Designing a nanobody against tubulin-specific chaperone A

The target is tubulin-specific chaperone A from Acytosteliales. The site considered here is a largely helical stretch near its C-terminus, with a mix of acidic, polar and hydrophobic side chains.

Target sequence: MVLVSKSSTLASDLNRNLKVKIDSLKRLEKDYKYYQKELEEQKNTVQQFKNDSTKDEYDVKKQVEILDENKTMIIDTVKRLTDSVNILTDFLDDNQDKTESLEQYNEALELVERLYSEYLDGN

Starting nanobody: EVQLQASGGGFVQPGGSLRLSCAASGSTSNSYSIGWFRQAPGKEREFVSAIFLRVSDSSYYADSVKGRFTISRDNSKNTVYLQMNSLRAEDTATYYCAPGRGVRKEKSYSYWGQGTQVTVSS

Co-folded model of the target and the binder:
Amino acid sequence: MVLVSKSSTLASDLNRNLKVKIDSLKRLEKDYKYYQKELEEQKNTVQQFKNDSTKDEYDVKKQVEILDENKTMIIDTVKRLTDSVNILTDFLDDNQDKTESLEQYNEALELVERLYSEYLDGN
Amino acid sequence: EVQLQASGGGFVQPGGSLRLSCAASGSTSNSYSIGWFRQAPGKEREFVSAIFLRVSDSSYYADSVKGRFTISRDNSKNTVYLQMNSLRAEDTATYYCAPGRGVRKEKSYSYWGQGTQVTVSS
């Protein structure tokens, strides 16, 4: 395969692609942490409504439904994180010879390592 | 450049265990990972497991070995280990270790040494 006439443009495209993937992962991790915090707050809200004599059965049920939605968002966010980590992993491996000298390559590899350690089944 | 020596292969019955060693004679500070790959006769070299070197001892496994193999590191001996449990006939291969700057693809790893033969047969 010959890539002679496009090598500098290819490197620029790969840098942009790498930045997008890193930023997407960071947003997903931020979303996960946000949903964890929201889950804990909603657990407290459900308990407060159960103990509040001014709240009826429908008021409590509505808050429990919100709690269940929060749990669903956490599951979905972990799945999205997993998928995105795998995509970035493949991108780094597939393009290592073209991107390894870039500052963001080191950042991306360290991010992948941390996310596998914290959220994914590797240890 | 770092040099890695894979050892510890041998003959084992199905269901048995074996521990491979990958000893480094030099600094691995320029590597992000140490990876194990294997190659059966007539097949391409395939990824088995990798251990990350920079942030934590976190690791990654091919689906075919997950839950059966464990990769670990002993920094005092500058050695990476692959503990292989519940071995199957399809695990028969030459096993190689190599340093890399990626995760799970052969092209991210370099400085391939000679491998160590693992044979799983009744």
């Amino acid at each position: 395969m010959v890539l002679v006439s496009k090598s500098s443009t290819l490197a620029s495209d790969l840098n942009r692609n790498l930045k997008v993937k890193i930023d997407s992962l960071k947003r997903l991790e931020k979303d996960y942490k946000y949903y964890q915090k929201e889950l804990e707050e909603q657990k407290n809200t459900v308990q407060q409504f159960k103990n509040d004599s001014t709240k009826d059965e429908y008021d409590v049920k509505k808050q429990v439904e919100i709690l269940d939605e929060n749990k669903t968002m956490i599951i979905d966010t972990v799945k999205r994180l997993t998928d995105s980590v795998n995509i970035l992993t493949d991108f780094l491996d597939d393009n290592q010879d073209k991107t390894e000298s870039l500052e963001q390559y080191n950042e991306a590899l360290e991010l992948v390592e941390r996310l596998y350690s914290e959220y994914l089944d590797g240890n | 450049e770092v040099q890695l020596q894979a050892s510890g292969g041998g003959f084992v019955q199905p269901g048995g265990s074996l521990r491979l060693s990958c000893a480094a004679s030099g600094s691995t500070s320029n590597s992000y990972s140490i990876g194990w790959f294997r190659q059966a006769p007539g097949k391409e070299r395939e990824f088995v497991s990798a251990i990350f070197l920079r942030v934590s001892d976190s690791s990654y496994y091919a689906d075919s070995v997950k839950g059966r193999f464990t990769i670990s590191r002993d920094n005092s001996k500058n050695t990476v280990y692959l503990q292989m449990n519940s071995l199957r006939a399809e695990d028969t291969a030459t096993y190689y270790c190599a340093p890399g700057r990626g995760v799970r693809k052969e092209k991210s790893y370099s400085y391939w040494g000679q491998g160590t033969q693992v044979t799983v047969s009744s």

Every structure and outcome here is computed, and none comes from a binding experiment. Numbering runs sequentially along each chain, with no antibody scheme. Mutations are always in the binder, which starts without a reliable position on the target.

Candidate 1. What does S108R in CDR3 do to the starting design? Prediction: It ranks lower and is dropped. Neither version docks convincingly, so contacts cannot explain why the long, charged arginine fares worse than serine.

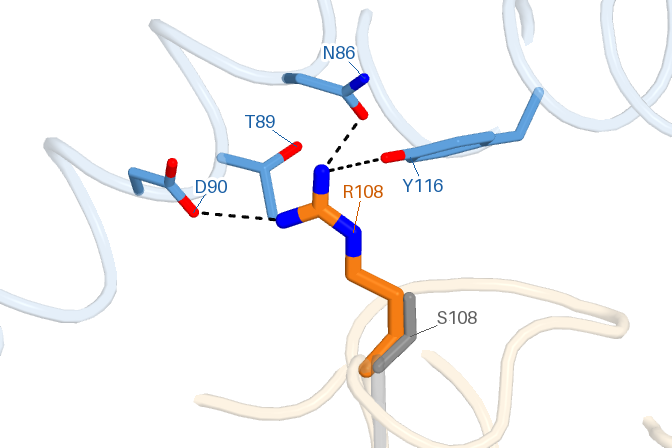
S108R near target Asn86, Thr89, Asp90 and Tyr116, with the old binder overlaid on the new pose, the old side chain gray, the new one orange and target residues blue. Here and below, any dashes link polar atoms that lie close in one sampled model; the description keeps to bonds found in a majority of the models.

Candidate 2. How do S58R and S59T in CDR2 fare together? Prediction: The pair comes out behind the start. With an added positive charge and a branched side chain, the binder's placement is still uncertain, and neither mutation can be singled out.

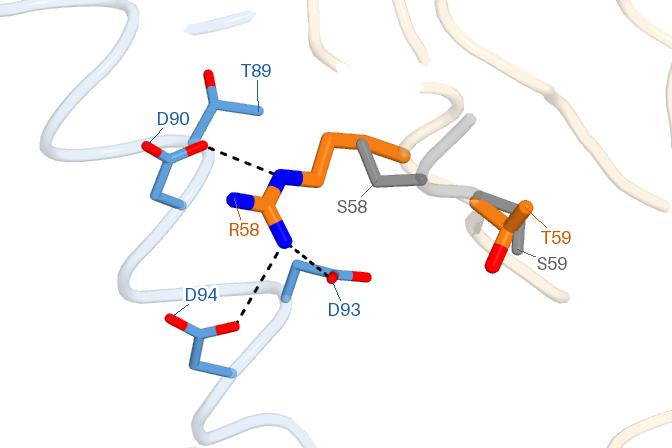
S58R and S59T near target Thr89, Asp90, Asp93 and Asp94, with the old binder overlaid on the new pose.

Candidate 3. What follows when V103Y puts an aromatic ring in CDR3? Prediction: The modelled interaction gets weaker, so valine stays. There is no dependable pose from which to read a cause.

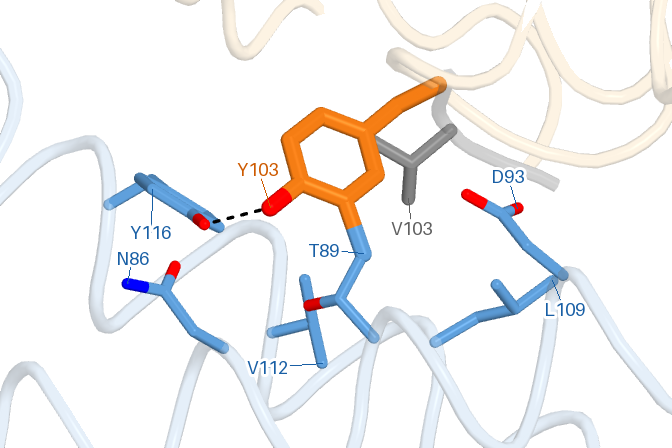
V103Y with target Thr89, Asp93, Leu109 and Val112.

Candidate 4. What about F52Y, S56G and S58R in CDR2, plus R104S in CDR3? Prediction: This combination ranks below the start and is set aside. The binder again finds no clear position, leaving the reason open.

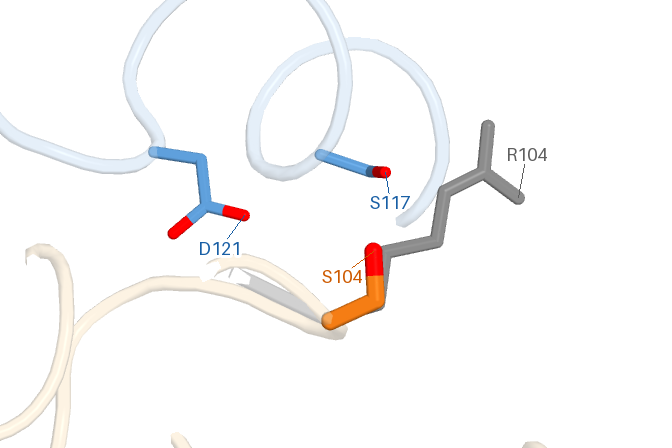
R104S near target Ser117 and Asp121, with the old binder overlaid on the new pose.

Candidate 5. How does S108T, which adds a methyl group in CDR3, compare? Prediction: It comes out ahead and becomes the best design so far. The binder now adopts a credible pose, with its Thr108 resting against target Asp93 and Gln96. A small branched side chain may fill this spot or steady the loop better than serine or the much longer arginine.

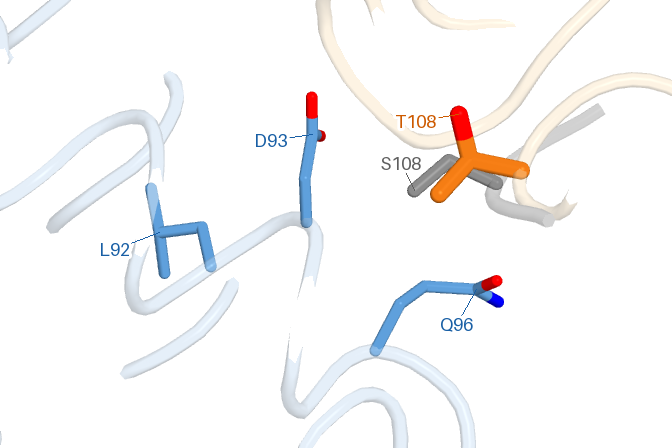
S108T beside target Leu92, Asp93 and Gln96.

Candidate 6. With Thr108 carried forward, what does R54F do in CDR2? Prediction: It ranks far lower. Binder Arg54 only grazes target Glu113, yet with phenylalanine the pose becomes unreliable. So light a contact does not explain so large a loss.

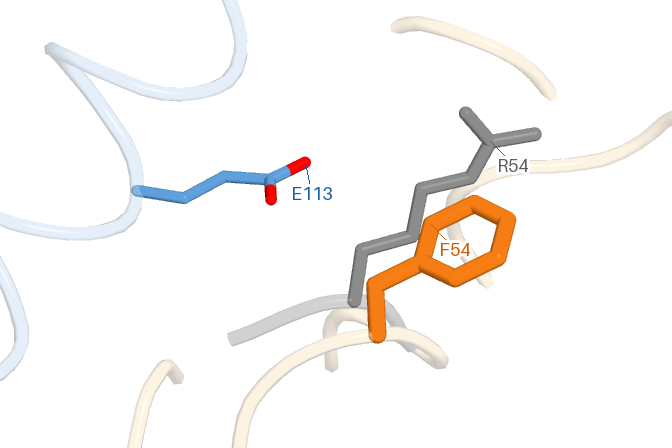
R54F near target Glu113, with the variant overlaid on the earlier pose.

Candidate 7. What if R54F is paired with V103F in CDR3? Prediction: The pair falls far behind the best design so far. Binder Val103 lies against target Thr89 and makes a backbone hydrogen bond to Asp93, whereas the mutant has no settled placement. Since R54F alone does similar damage, this says little about V103F.

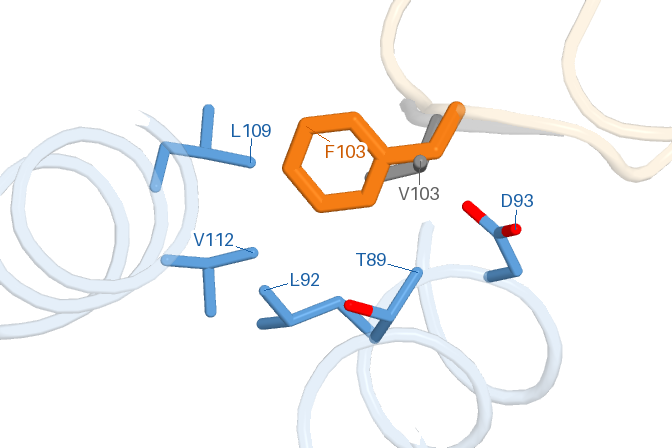
V103F among target Thr89, Leu92, Asp93, Leu109 and Val112.

Candidate 8. What is the effect of F52T alone in CDR2? Prediction: It is expected to impair binding severely. Binder Phe52 sits against target Glu113 and Tyr116, and the smaller threonine leaves the docking uncertain. In this background, the ring probably supplies packing that the pose needs.

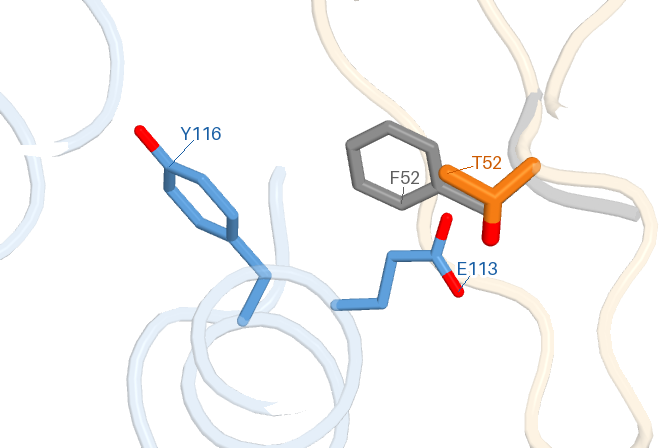
F52T near target Glu113 and Tyr116, with the variant overlaid on the earlier pose.

Candidate 9. How do F52T, V55G and S56N in CDR2 fare with V103F in CDR3? Prediction: The modelled interaction gets stronger, and all four are kept. Binder Phe103 retains valine's contacts and also packs against target Leu92, Asp93, Leu109 and Val112. In CDR2, Thr52 touches target Glu113 but not Tyr116, Gly55 gives up valine's contact with Glu113, Asn56 brushes Glu113 and Ser117, and Ser58 now meets Glu113. Hydrogen bonds from binder Tyr32 to target Asn106 and from the binder's Arg101 backbone to target Tyr105 disappear. Covering the hydrophobic patch may offset these losses, but no mutation earns sole credit, and the earlier setbacks with F52T and with rings at 103 suggest that context matters.

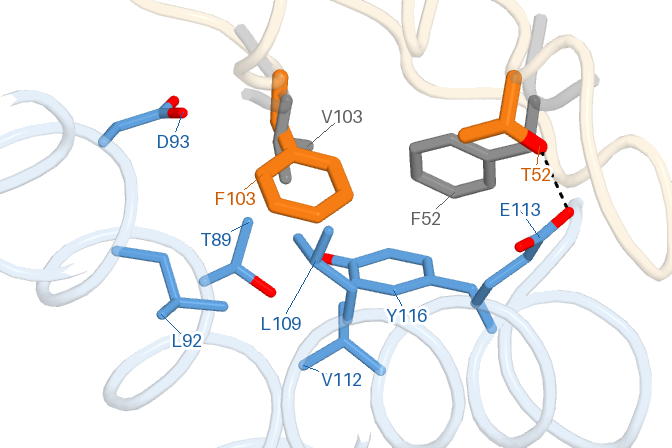
V103F and F52T with target Thr89, Leu92, Leu109, Val112, Glu113 and Tyr116.

Candidate 10. What happens with R104F in CDR3? Prediction: The candidate ranks much lower. Binder Arg104 forms a salt bridge with target Asp90, hydrogen bonds to Asn86 and Tyr116, leans on Thr89 and makes a backbone hydrogen bond to Asp93. Phenylalanine cannot supply the side chain's polar bonds, which may be why no trustworthy pose remains.

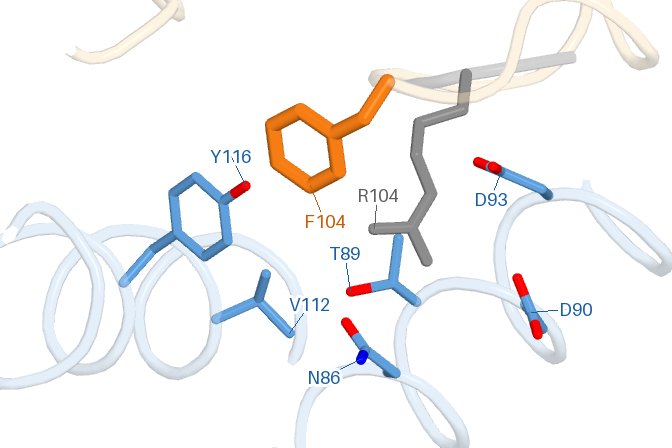
R104F with target Asn86, Thr89, Asp90, Asp93 and Tyr116.

Candidate 11. Where do Y32I in CDR1 and S58A in CDR2 leave the design? Prediction: They put it ahead, and both carry forward. Binder Ile32 still contacts target Leu109, Ala58 still contacts target Glu113, and binder Arg101 gains packing against target Gln96. Shedding two hydroxyl groups may suit these packing roles, though the individual contributions are unknown.

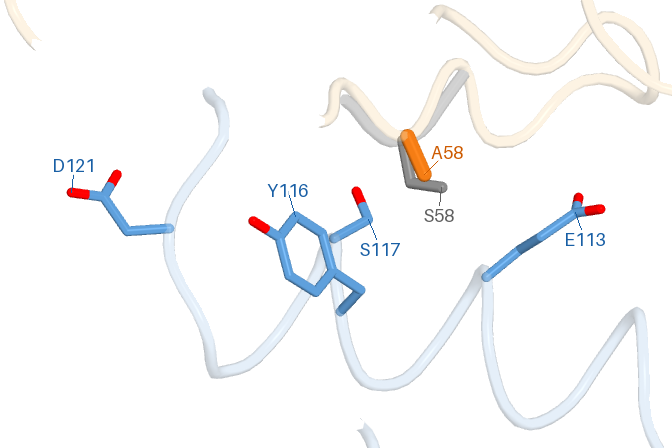
S58A near target Glu113, Tyr116, Ser117 and Asp121.

Candidate 12. How does R104S in CDR3 do by itself? Prediction: The modelled interaction gets much weaker. Binder Ser104 preserves the backbone hydrogen bond to target Asp93 but loses Asn86, Thr89 and the Asp90 salt bridge. Polarity without length or charge appears insufficient here.

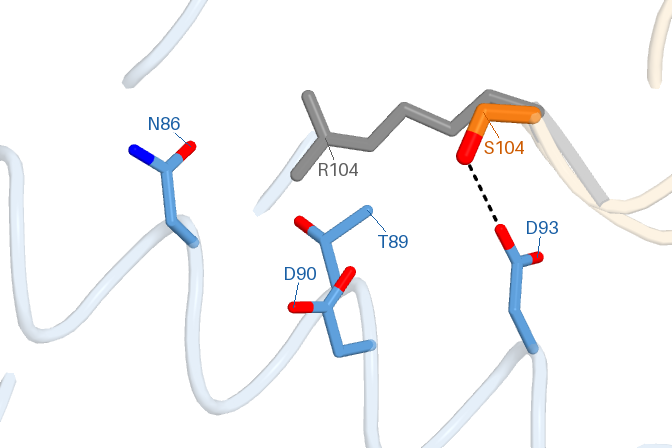
R104S with target Asn86, Thr89, Asp90 and Asp93.

Candidate 13. What comes of I32Q in CDR1, R54K and S59D in CDR2, and G102L in CDR3? Prediction: The set comes out far behind, with no convincing pose. Beforehand, binder Ile32 and Arg54 touch target Leu109, Arg54 forms a salt bridge with target Glu113, and binder Ser59 and Gly102 skim target Tyr116 and Asp93, respectively. An aspartate near an acidic surface or a bulky replacement for glycine could hurt, but the effects cannot be separated.

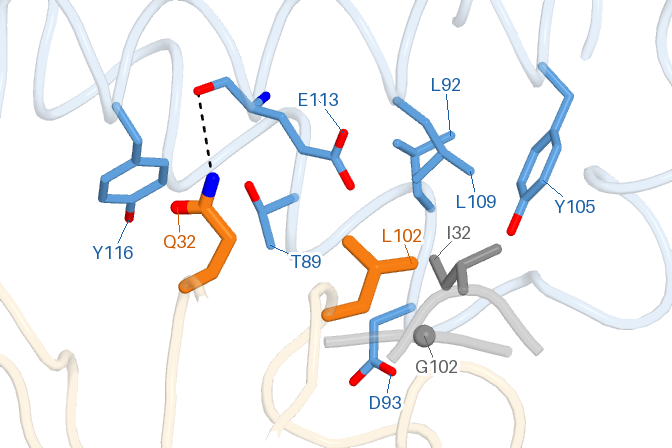
G102L and I32Q with target Leu92, Asp93, Tyr105 and Leu109.

Candidate 14. What does removing a CDR3 side chain with R104G do? Prediction: Computed binding suffers greatly, and the binder loses its defined position. Glycine offers nothing to replace arginine's hold on target Asn86, Thr89 and Asp90, and it may loosen the loop too.

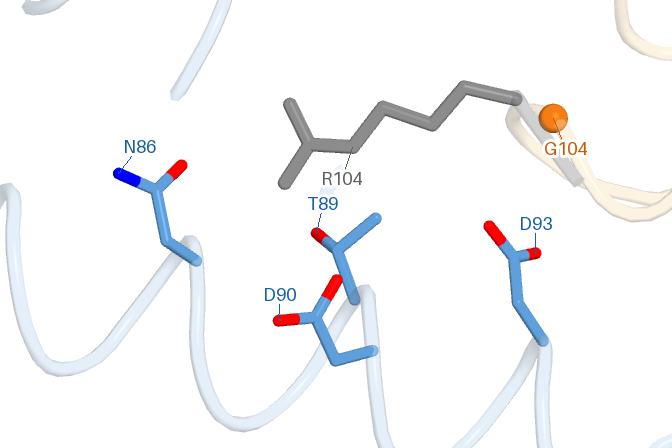
R104G beside target Asn86, Thr89, Asp90 and Asp93.

Candidate 15. How do A58K and S59Q in CDR2 combine with R101N and F103N in CDR3? Prediction: Together they rank far lower, and the docking becomes doubtful. In the best design so far, binder Ala58 meets target Glu113, Ser59 grazes target Tyr116, Arg101 forms a salt bridge with target Glu100, and Phe103 covers the hydrophobic patch. Short, neutral, polar asparagines seem poor substitutes in the last two roles, although no mutation is isolated.

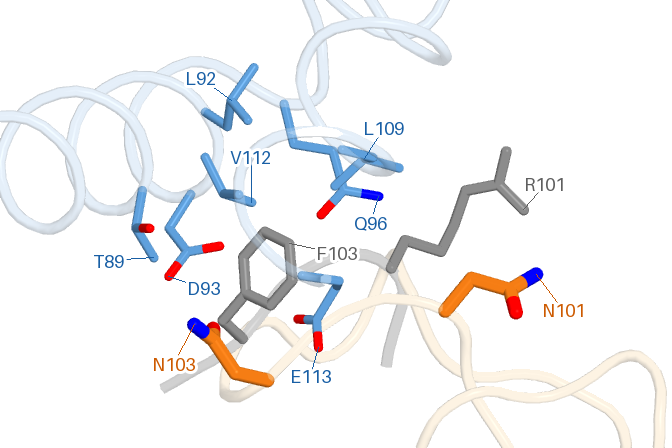
F103N and R101N with target Leu92, Asp93, Gln96, Leu109 and Val112.

Candidate 16. Where does R104I in CDR3 rank? Prediction: It ranks lower, so arginine stays. Binder Ile104 keeps the packing against target Thr89 and the backbone bond to Asp93, but loses Asn86 and Asp90. The retained packing may explain why it costs less than phenylalanine, serine or glycine.

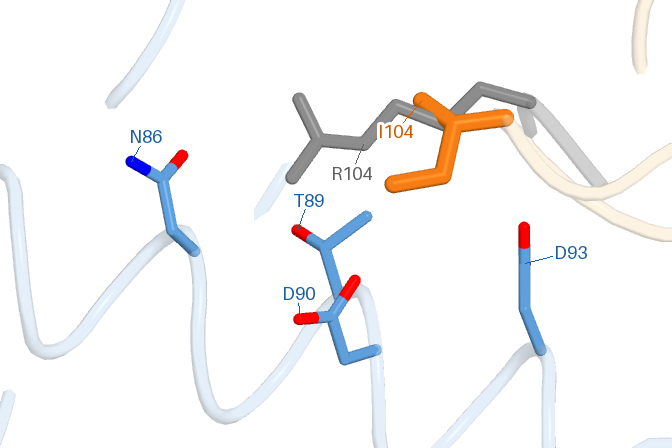
R104I near target Asn86, Thr89, Asp90 and Asp93.

Candidate 17. What results from R54L in CDR2? Prediction: It is expected to improve binding and is kept. Binder Leu54 gives up the salt bridge to target Glu113 while packing against both Leu109 and Glu113. That glutamate loses contact with binder Phe103 but gains hydrogen bonds from binder Thr52 and the backbones of Gly55 and Asn56. Leucine may let the loop close around the carboxylate. The bulkier phenylalanine fares badly here in an earlier background, so shape or neighbouring residues probably matter as well as hydrophobicity.

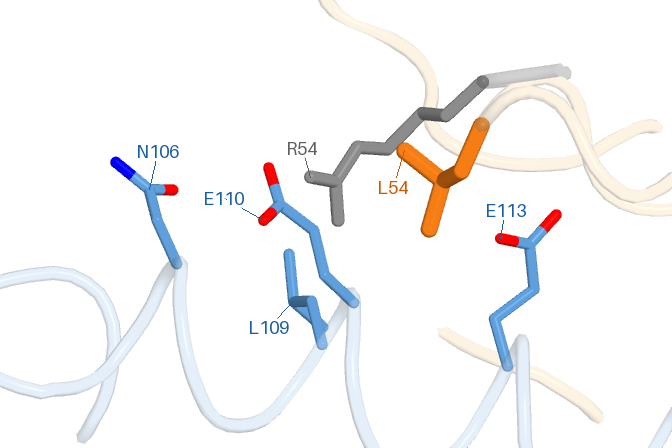
R54L with target Asn106, Leu109, Glu110 and Glu113.

Candidate 17 is the best overall, carrying Y32I, F52T, R54L, V55G, S56N, S58A, V103F and S108T. It ranks far above the start, and its interface is predicted with moderate confidence.

Final nanobody: EVQLQASGGGFVQPGGSLRLSCAASGSTSNSISIGWFRQAPGKEREFVSAITLLGNDASYYADSVKGRFTISRDNSKNTVYLQMNSLRAEDTATYYCAPGRGFRKEKTYSYWGQGTQVTVSS

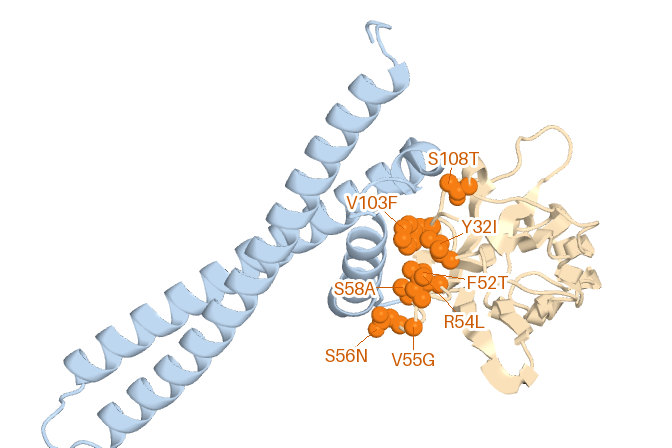
The whole final complex, with the target pale blue, the binder pale orange and side chains that differ from the start as orange spheres.

The predictions favor a binder that covers the target's hydrophobic patch and pairs with the acidic residues around it. In CDR3, that means Phe103 over target Leu92, Leu109 and Val112, a long, positive Arg104 reaching target Asn86 and Asp90, and a compact Thr108 against target Asp93 and Gln96. Binder Arg101 and Lys105 add salt bridges to target Glu100 and Asp94, while the backbone of binder residues 103 to 105 holds target Asp93.

In the other loops, they favor aliphatic Ile32 and Leu54 against target Leu109, with small residues at 52, 55, 56 and 58 surrounding target Glu113 with hydrogen bonds and packing. They disfavor every tested replacement of Arg104 and, in the backgrounds tried, arginine at 108, tyrosine at 103, phenylalanine at 54, and threonine at 52 without its companion mutations.